# Reading a nanobody interface one mutation at a time

The target is the 4-oxalocrotonate tautomerase-like domain-containing protein, from Bacteria: MPILEVEIVGEPEAARRAGLARRLADEAGAVLGSGPQGTWARVRVLPAQDYAENGGGPGPGVRPVFVRLLLARHPETKELAELVRRLTEAVARQVDRPVENVHVIVEPPAAGRVAFGGELRT

The starting binder is a nanobody, numbered sequentially along the chain shown: QVQLVEYGGGSVQAGGYLRLSCVASGSVSSIYLMGWYRQAPGKERELVASISLLGSTNYADSVKGRFTISRDNAKNTVYLQMNSLKPEDTAVYYCAAITWASDEPDYWGQGTQVTVSS

The two are predicted to dock like this:
């Protein structure tokens, strides 16, 4: 069961914010090939004052979106790169930000590391 | 959703050859792995061969050197070339697909019978 945590730096426009978690879950689920309720998405908005870069910044137009992605298994690197590219595009479209602002962090595979409802995934 | 349809099963003498094909349709961009499983009567279903989107293959030890899996992404089709067939290869062969979301098959074909006679 894939899980996404999407952290958006700076408040999205109201029209984009409405229904965003649902659209991200649906769009990510389509990319990943999940059945209904198989992909979970959480959305958090980080106030711009709580994001910084060393040495100054962010520059104008830099409004990052951070995505933590948990998968059941870790594809080989070349195929993971393709998945991440597709997911980056889907997230960028839904949040209405350039792909260059979307950053995906792939968590270690779920097996042995994540429990669902008290049941450790093995 | 993904649909898988197998072709190419049948009966053949030991030492013969068969080629199976599996055509995927529907949401095929969500598929990471495709493969062939087989199940002989009274036995558990076992992986025979798999191939990833970008062509990485895996084979059961019992078929290495005899079977070859390949993939035509333009046709969304996976092939299993079965050479030097033995009676113990007799089984129902199932095409399977694994999406990016899972580590086990999400979709199965209906199966095609392969029978190898002595």
């Amino acid at each position: 069961m894939p899980i996404l945590e999407v952290e958006i730096v700076g408040e999205p426009e109201a029209a984009r914010r409405a229904g965003l978690a649902r659209r991200l879950a649906d769009e990510a689920g389509a990319v990943l090939g999940s059945g209904p309720q198989g992909t979970w998405a959480r959305v958090r908005v980080l106030p711009a004052q709580d994001y910084a870069e060393n040495g100054g910044g962010p520059g104008p137009g830099v409004r990052p979106v951070f995505v933590r992605l948990l998968l059941a298994r870790h594809p080989e690197t070349k195929e993971l790169a393709e998945l991440v590219r597709r997911l980056t595009e889907a997230v960028a479209r839904q949040v209405d930000r350039p792909v260059e602002n979307v950053h995906v962090i792939v968590e270690p595979p779920a097996a042995g590391r994540v429990a669902f409802g008290g049941e450790l995934r093995t | 959703q993904v649909q898988l349809v197998e072709y190419g099963g049948g009966s053949v003498q030991a030492g013969g050859y068969l080629r199976l094909s599996c055509v995927a349709s529907g949401s095929v961009s969500s598929i990471y792995l495709m493969g062939w499983y087989r199940q002989a009567p009274g036995k558990e279903r076992e992986l025979v061969a798999s191939i990833s989107l970008l062509g990485s293959t895996n084979y059961a030890d019992s078929v290495k050197g005899r079977f070859t899996i390949s993939r035509d992404n333009a046709k969304n089709t996976v092939y299993l070339q079965m050479n030097s067939l033995k009676p113990e290869d007799t089984a129902v062969y199932y095409c399977a697909a694994i999406t990016w979301a899972s580590d086990e098959p999400d979709y199965w074909g209906q199966g095609t019978q392969v029978t190898v006679s002595s």

Every structure and every binding outcome below is a computed prediction; nothing here was measured in an experiment.

## Y32->R

Y32 sits in CDR1 of the binder, where its ring packs against the target's R73, P75 and E79. This mutation replaces the ring with a long, positively charged chain.

Relative to the starting design, Y32->R is predicted to bind far worse, so the start remains the current lead. The model gives no trustworthy placement for R32, so its new contacts are unknown. A likely reason is that arginine gives up the aromatic ring and brings a positive charge close to the target's own R73.

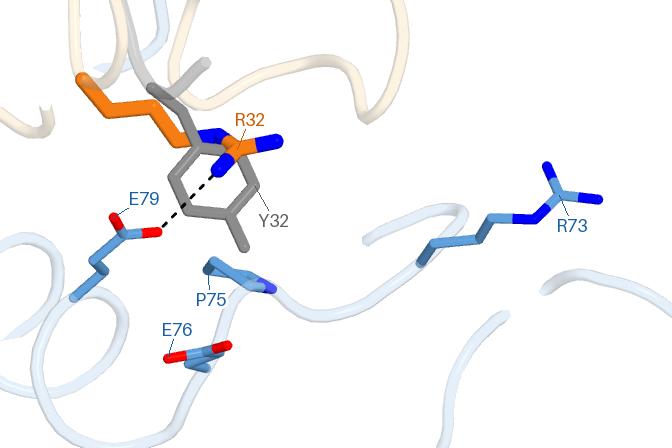
Y32->R in close-up, with the old side chain gray, the new one orange and the target's R73, P75, E76 and E79 blue. In every panel, a dashed line is a polar contact in that particular model; the discussion ignores those that don't recur across predictions.

## S56->H

S56 is in CDR2 and hydrogen-bonds to the target's E76, an acidic loop residue. Histidine is larger and carries a ring.

Swapped into the current lead, the S56->H change is predicted to impair binding to the target severely. The lead stays as it was. H56 has no reliably modelled position, and the contacts don't explain why the loss is so large.

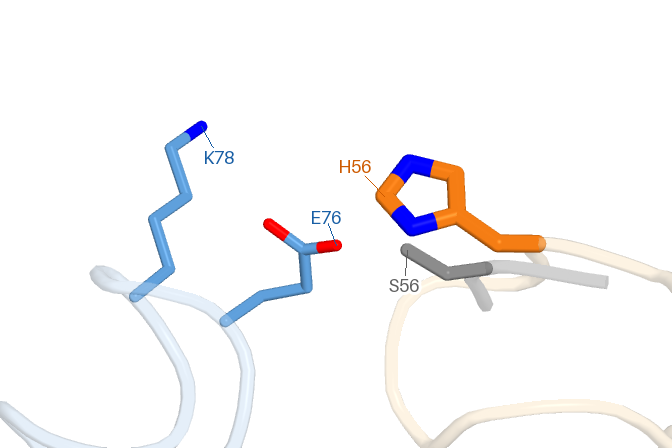
S56->H in close-up, with the target's E76 and K78.

## S56->R

The same CDR2 serine, with the same hydrogen bond to the target's E76, now becomes arginine. This puts a full positive charge opposite an acidic residue.

With S56->R installed, the binder is predicted to prove inferior, though by a smaller margin than with histidine. The lead is unchanged. Opposite charges should attract here, but the model doesn't place R56 with confidence, so it can't show whether the arginine ever meets E76. The result goes unexplained.

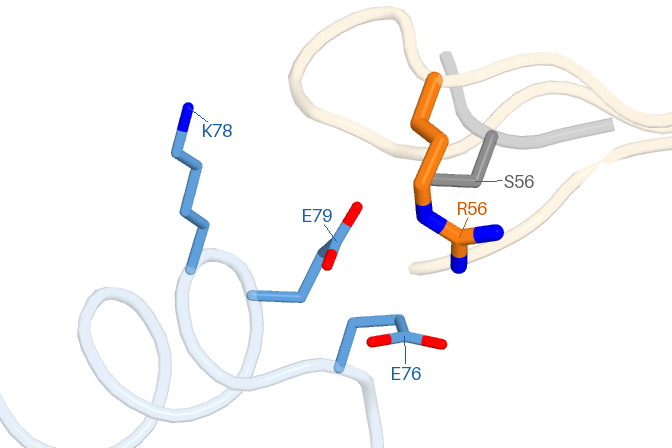
S56->R in close-up, with the target's E76, K78 and E79.

## S30->E/S102->F

This mutant changes two loops at once. S30, in CDR1, has only slight contact with the target's A30, V31, L32 and G33. S102, in CDR3, just grazes the target's R73. The first mutation adds a negative charge, the second an aromatic ring.

Predicted affinity for the target after S30->E/S102->F: sharply reduced. The pair is not carried forward. Neither new side chain gets a dependable position. Both are much larger than serine, so crowding is a plausible cause, but the pair can't be split into separate effects.

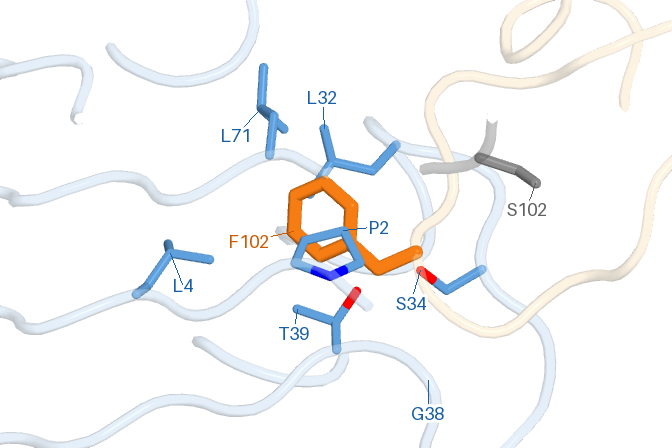
S102->F, laid onto the earlier design's pose, near the target's P2, L4, L32, S34, G38, T39 and L71.

## W100->L

W100 is a CDR3 residue whose side chain packs on the target's L32, P75, E79 and L83. Its backbone also pairs with the backbone of L32. Leucine stays greasy but is smaller and has no ring.

Against the target, W100->L makes for a much worse binder by prediction, and the lead holds. The model loses confidence in where L100 goes. The likely problem is that leucine can't cover the same surface as a broad, flat aromatic side chain.

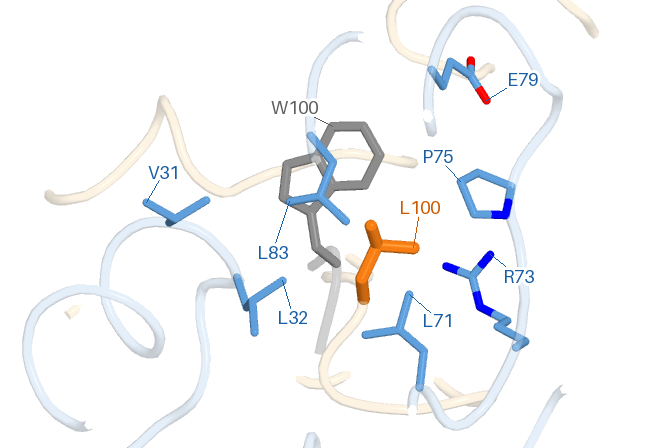
W100->L in close-up, with the target's V31, L32, L71, R73, P75, E79 and L83.

## A101->I

Next to W100 in CDR3, the small side chain of A101 packs on the target's P2, L32 and S34, while its backbone hydrogen-bonds with the backbone of L32. Isoleucine keeps the greasy character and adds bulk.

Binding to the target is what is examined for the A101->I variant, and the predicted result is a heavy loss relative to the current lead, which stays in place. I101 has no settled position in the model. Since polarity barely changes, the added size is the likeliest culprit.

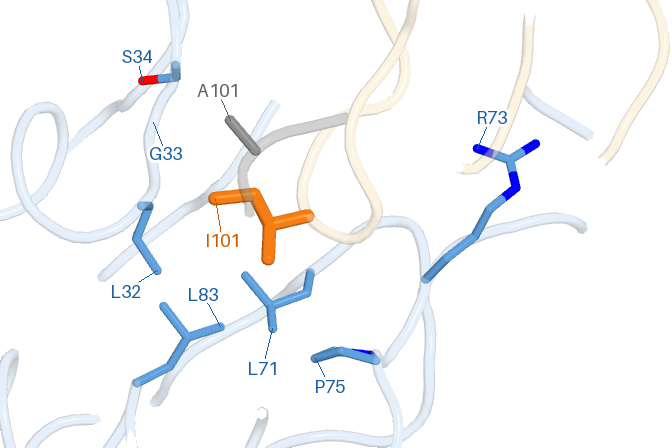
A101->I in close-up, with the target's L32, G33, S34, L71, R73, P75 and L83.

## L54->F

L54, in CDR2, lies along one of the target's helices. It packs on K78 and E79, and its backbone hydrogen-bonds to both. Phenylalanine offers a larger, flat, greasy surface.

Relative to the current lead, L54->F is predicted to bind better, and it becomes the new lead. F54 still packs on K78 and E79 and now reaches E82 as well. Its backbone keeps the hydrogen bond to E79 but no longer shows the one to K78. The wider packing probably accounts for the predicted gain.

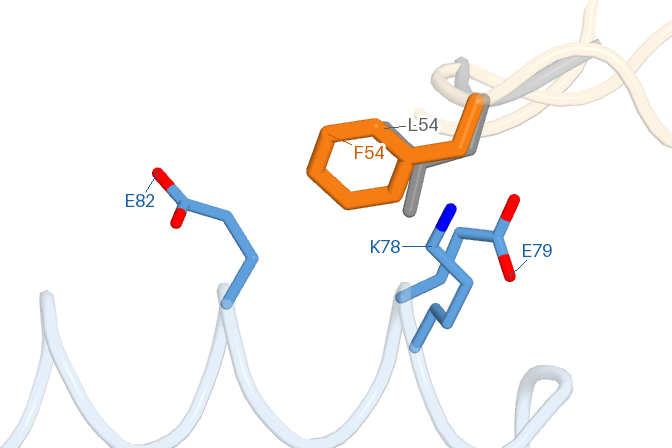
L54->F in close-up, with the target's K78, E79 and E82.

## Y32->W

Back in CDR1, Y32 of the new lead packs on the target's P75 and E79. Tryptophan keeps an aromatic side chain and enlarges it.

Swapped into the current lead, the Y32->W change is predicted to boost binding to the target, so it is carried forward. W32 packs on P75 and E79 and adds R73. Nearby in CDR2, the binder's L53 now packs on E79 and S56 on E76. The larger aromatic surface is a reasonable explanation.

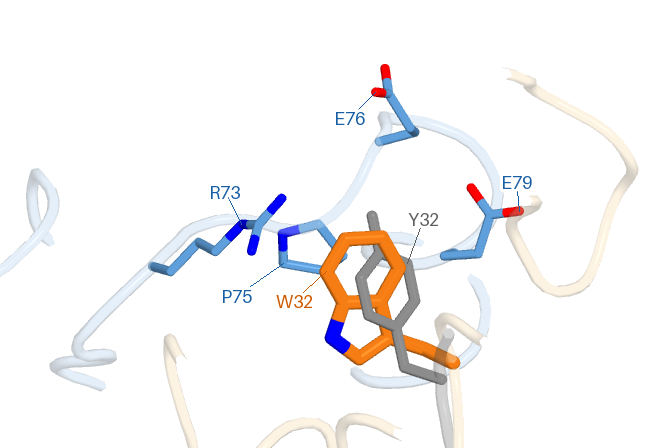
Y32->W in close-up, with the target's R73, P75, E76 and E79.

## S29->N/S52->M

S29, in CDR1, uses its backbone to hydrogen-bond to the target's R86. S52, in CDR2, hydrogen-bonds to E79 and packs on it. The first mutation swaps one polar side chain for another; the second puts a long greasy one in place of a polar one.

With S29->N/S52->M installed, the binder is predicted to prove far inferior, and the lead is kept. N29 retains the backbone hydrogen bond to R86. M52 packs on E76 and E79 but loses the hydrogen bond to E79, while the binder's S56 trades its packing on E76 for a hydrogen bond. The lost polar contact with E79 may matter, though the two mutations were only tried together.

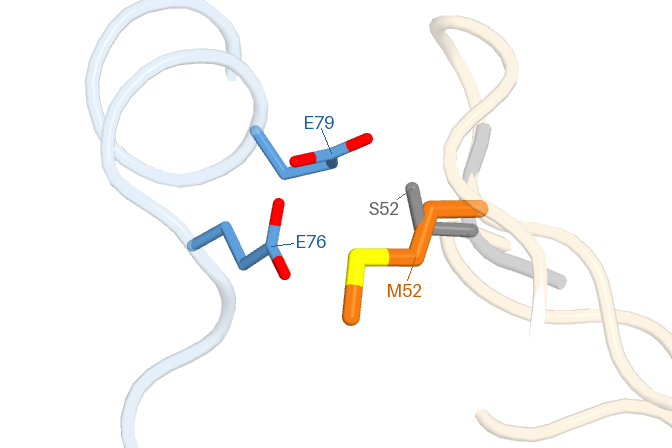
S52->M in close-up, with the target's E76 and E79.

## F54->W/D103->Y

F54 packs on the target's K78, E79 and E82, and its backbone hydrogen-bonds to E79. D103, in CDR3, packs on A72 and R73 and forms a salt bridge with R121. Both positions now receive large aromatic side chains.

Predicted affinity for the target after F54->W/D103->Y: greatly reduced. The lead is untouched. Neither W54 nor Y103 is placed with any certainty. Both are bulkier than what they replace, so a poor fit is possible at either site, or at both.

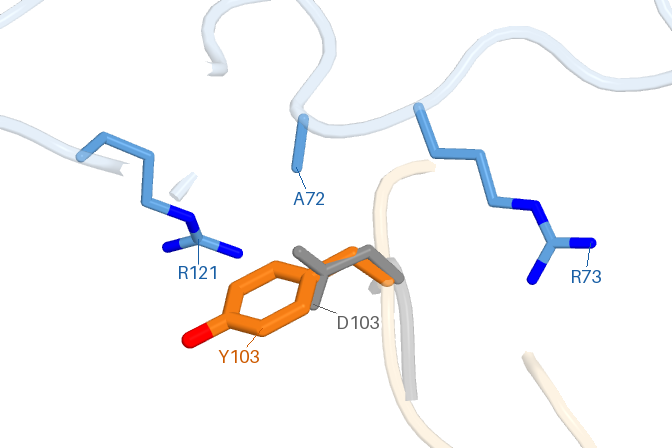
D103->Y, laid onto the earlier design's pose, near the target's A72, R73 and R121.

## F54->N

This mutant isolates position 54. The phenylalanine, packed on K78, E79 and E82 of the target's helix, gives way to a small polar asparagine.

Against the target, F54->N makes for a far worse binder in the prediction, and F54 stays. The modelled position of N54 can't be relied on. Asparagine has neither the ring nor the greasy surface that this spot has been using, which is the probable cause.

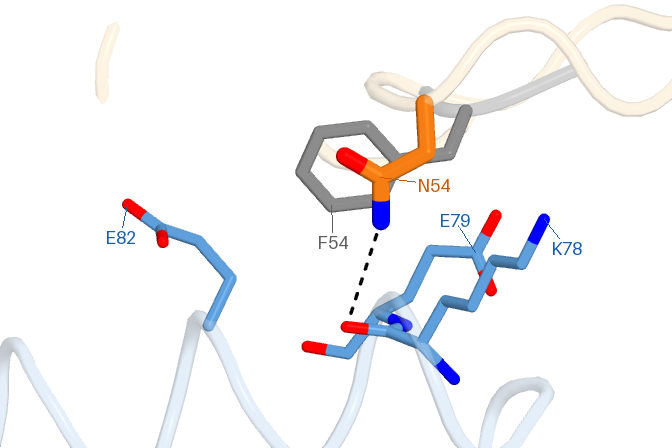
F54->N in close-up, with the target's K78, E79 and E82.

## S52->Y/W100->E

S52 again starts with its hydrogen bond to E79 and its packing there. W100 now packs on the target's L32, P75, E82, L83 and R86, and its side chain hydrogen-bonds to the backbone of E79. Its own backbone still pairs with L32. The mutant puts a ring at 52 and a negative charge at 100.

Binding to the target is what is examined for the S52->Y/W100->E variant, and the predicted result is a very large loss relative to the current lead, which remains. No clear contacts emerge for either new residue. A negative charge at 100 would sit among greasy residues and near the acidic E79 and E82, a likely source of trouble, though Y52 may share the blame.

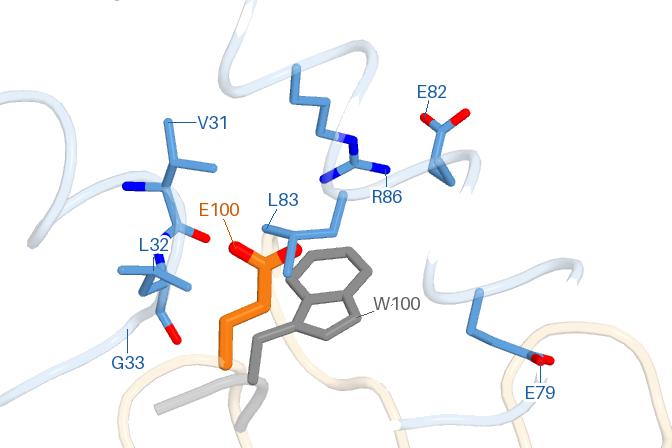
W100->E, laid onto the earlier design's pose, near the target's V31, L32, G33, E79, E82, L83 and R86.

## L53->K/F54->L

These neighbors sit in CDR2. L53 packs on the target's E79 and hydrogen-bonds to it through its backbone. F54 covers K78, E79 and E82. The mutant puts a positive charge at 53 and returns 54 to its original leucine.

Relative to the current lead, L53->K/F54->L is predicted to bind far worse, so neither change is kept. The model is unsure of both side chains. Giving up the ring at 54 probably costs some packing, but how much K53 contributes is unknown.

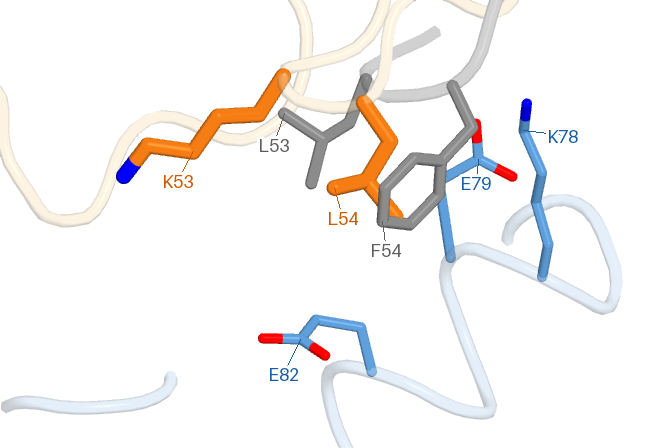
L53->K/F54->L in close-up, with the target's K78, E79 and E82.

## S56->K/W100->F

S56 packs on the target's E76. W100 has the broad set of contacts described for the previous mutant at that position. Here lysine brings a positive charge to 56, and phenylalanine keeps a ring at 100 while trimming its size.

Swapped into the current lead, the S56->K/W100->F change is predicted to boost binding to the target, and both mutations are carried forward. K56 packs on E76 and forms a salt bridge with it. F100 keeps the backbone pairing with L32 and packs on L32, P75, E79 and L83, but loses E82, R86 and the side-chain hydrogen bond. The new charge pair may be what helps, though the two effects can't be separated.

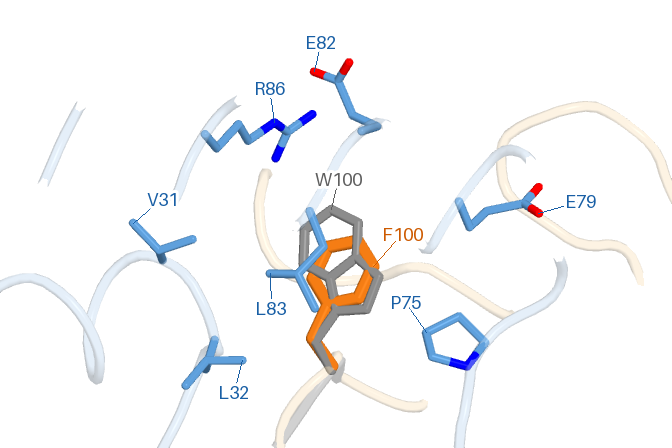
W100->F in close-up, with the target's V31, L32, P75, E79, E82, L83 and R86.

## L53->V/F54->L

The same CDR2 pair is changed again. L53 packs on and hydrogen-bonds to the target's E79, and F54 covers K78, E79 and E82. This time 53 stays greasy but gets shorter, and 54 again becomes leucine.

With L53->V/F54->L installed, the binder is predicted to prove far inferior, and the lead stands. Neither V53 nor L54 has a firm modelled position. Both side chains are smaller than the ones they replace, so lost packing against the helix is the likely reason.

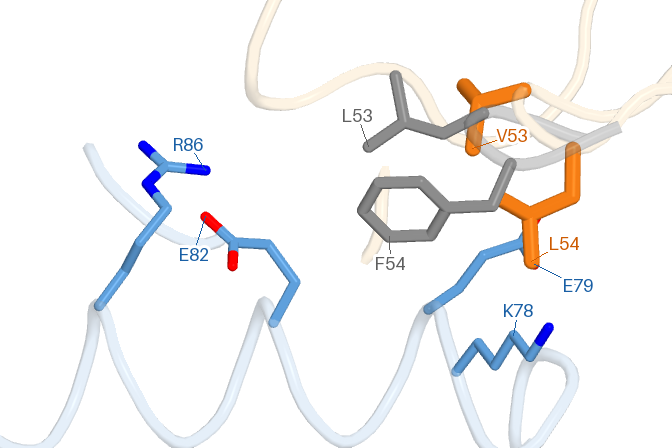
L53->V/F54->L in close-up, with the target's K78, E79, E82 and R86.

## I98->L/D103->A

Both residues belong to CDR3. I98 makes only marginal contact with the target's R73. D103 packs on A72 and R73 and holds the salt bridge with R121. The mutant reshapes one greasy side chain and cuts the other residue back to a small, uncharged one.

Predicted affinity for the target after I98->L/D103->A: improved. Both mutations are carried forward. L98 now packs on R73. A103 packs on A72 and gains a backbone hydrogen bond to R73, but the salt bridge with R121 is gone. The binder's W32 also picks up E76. Better packing around R73 may outweigh the lost charge pair, though the credit can't be divided.

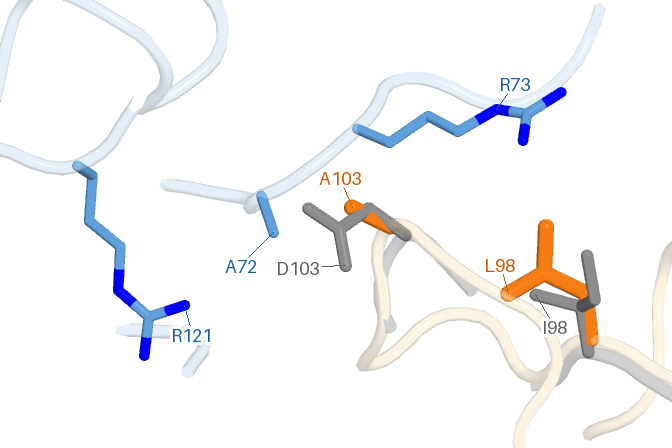
I98->L/D103->A in close-up, with the target's A72, R73 and R121.

## The overall best

The last mutant is the overall best, and it is predicted to bind far better than the start. It combines Y32->W, L54->F, S56->K, I98->L, W100->F and D103->A: QVQLVEYGGGSVQAGGYLRLSCVASGSVSSIWLMGWYRQAPGKERELVASISLFGKTNYADSVKGRFTISRDNAKNTVYLQMNSLKPEDTAVYYCAALTFASAEPDYWGQGTQVTVSS

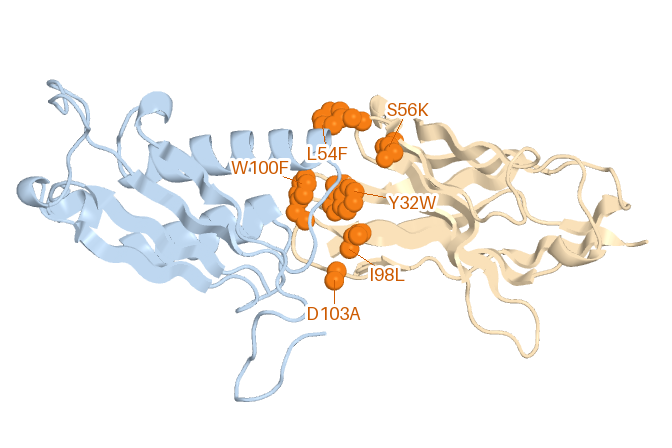
The whole final complex, with the target pale blue, the binder pale orange and the side chains that differ from the start shown as orange spheres.

## What this target wants from a binder

The predictions favor an aromatic side chain at 32, lying against the target's P75 and E79. Tryptophan does better than tyrosine, and arginine does badly. At 54, along K78, E79 and E82, they favor phenylalanine over leucine, and asparagine fares poorly. Tryptophan at 54 was tried only alongside D103->Y, so its own effect is open.

Position 100 also appears to need a ring, set among L32, P75 and L83. Leucine does badly alone and glutamate does badly in a pair, while phenylalanine is part of a pair predicted to help. Its neighbor, A101, is best left small.

Position 56 faces the acidic E76, and lysine there forms a salt bridge in that same favored pair. Positive charge alone is not a safe rule, because arginine lost ground in an earlier background. S52, which hydrogen-bonds to E79, is best kept, although both of its replacements came with other mutations. So is L53, on similarly shared evidence.

At the edge of CDR3, leucine at 98 and alanine at 103 work as a pair near A72 and R73, which suggests the salt bridge with R121 is dispensable. Overall, the predictions favor broad greasy or aromatic contact along the helix and its neighboring loop, with a well-placed positive charge at E76. They warn against polar replacements at the packing positions and extra bulk where the fit is already close.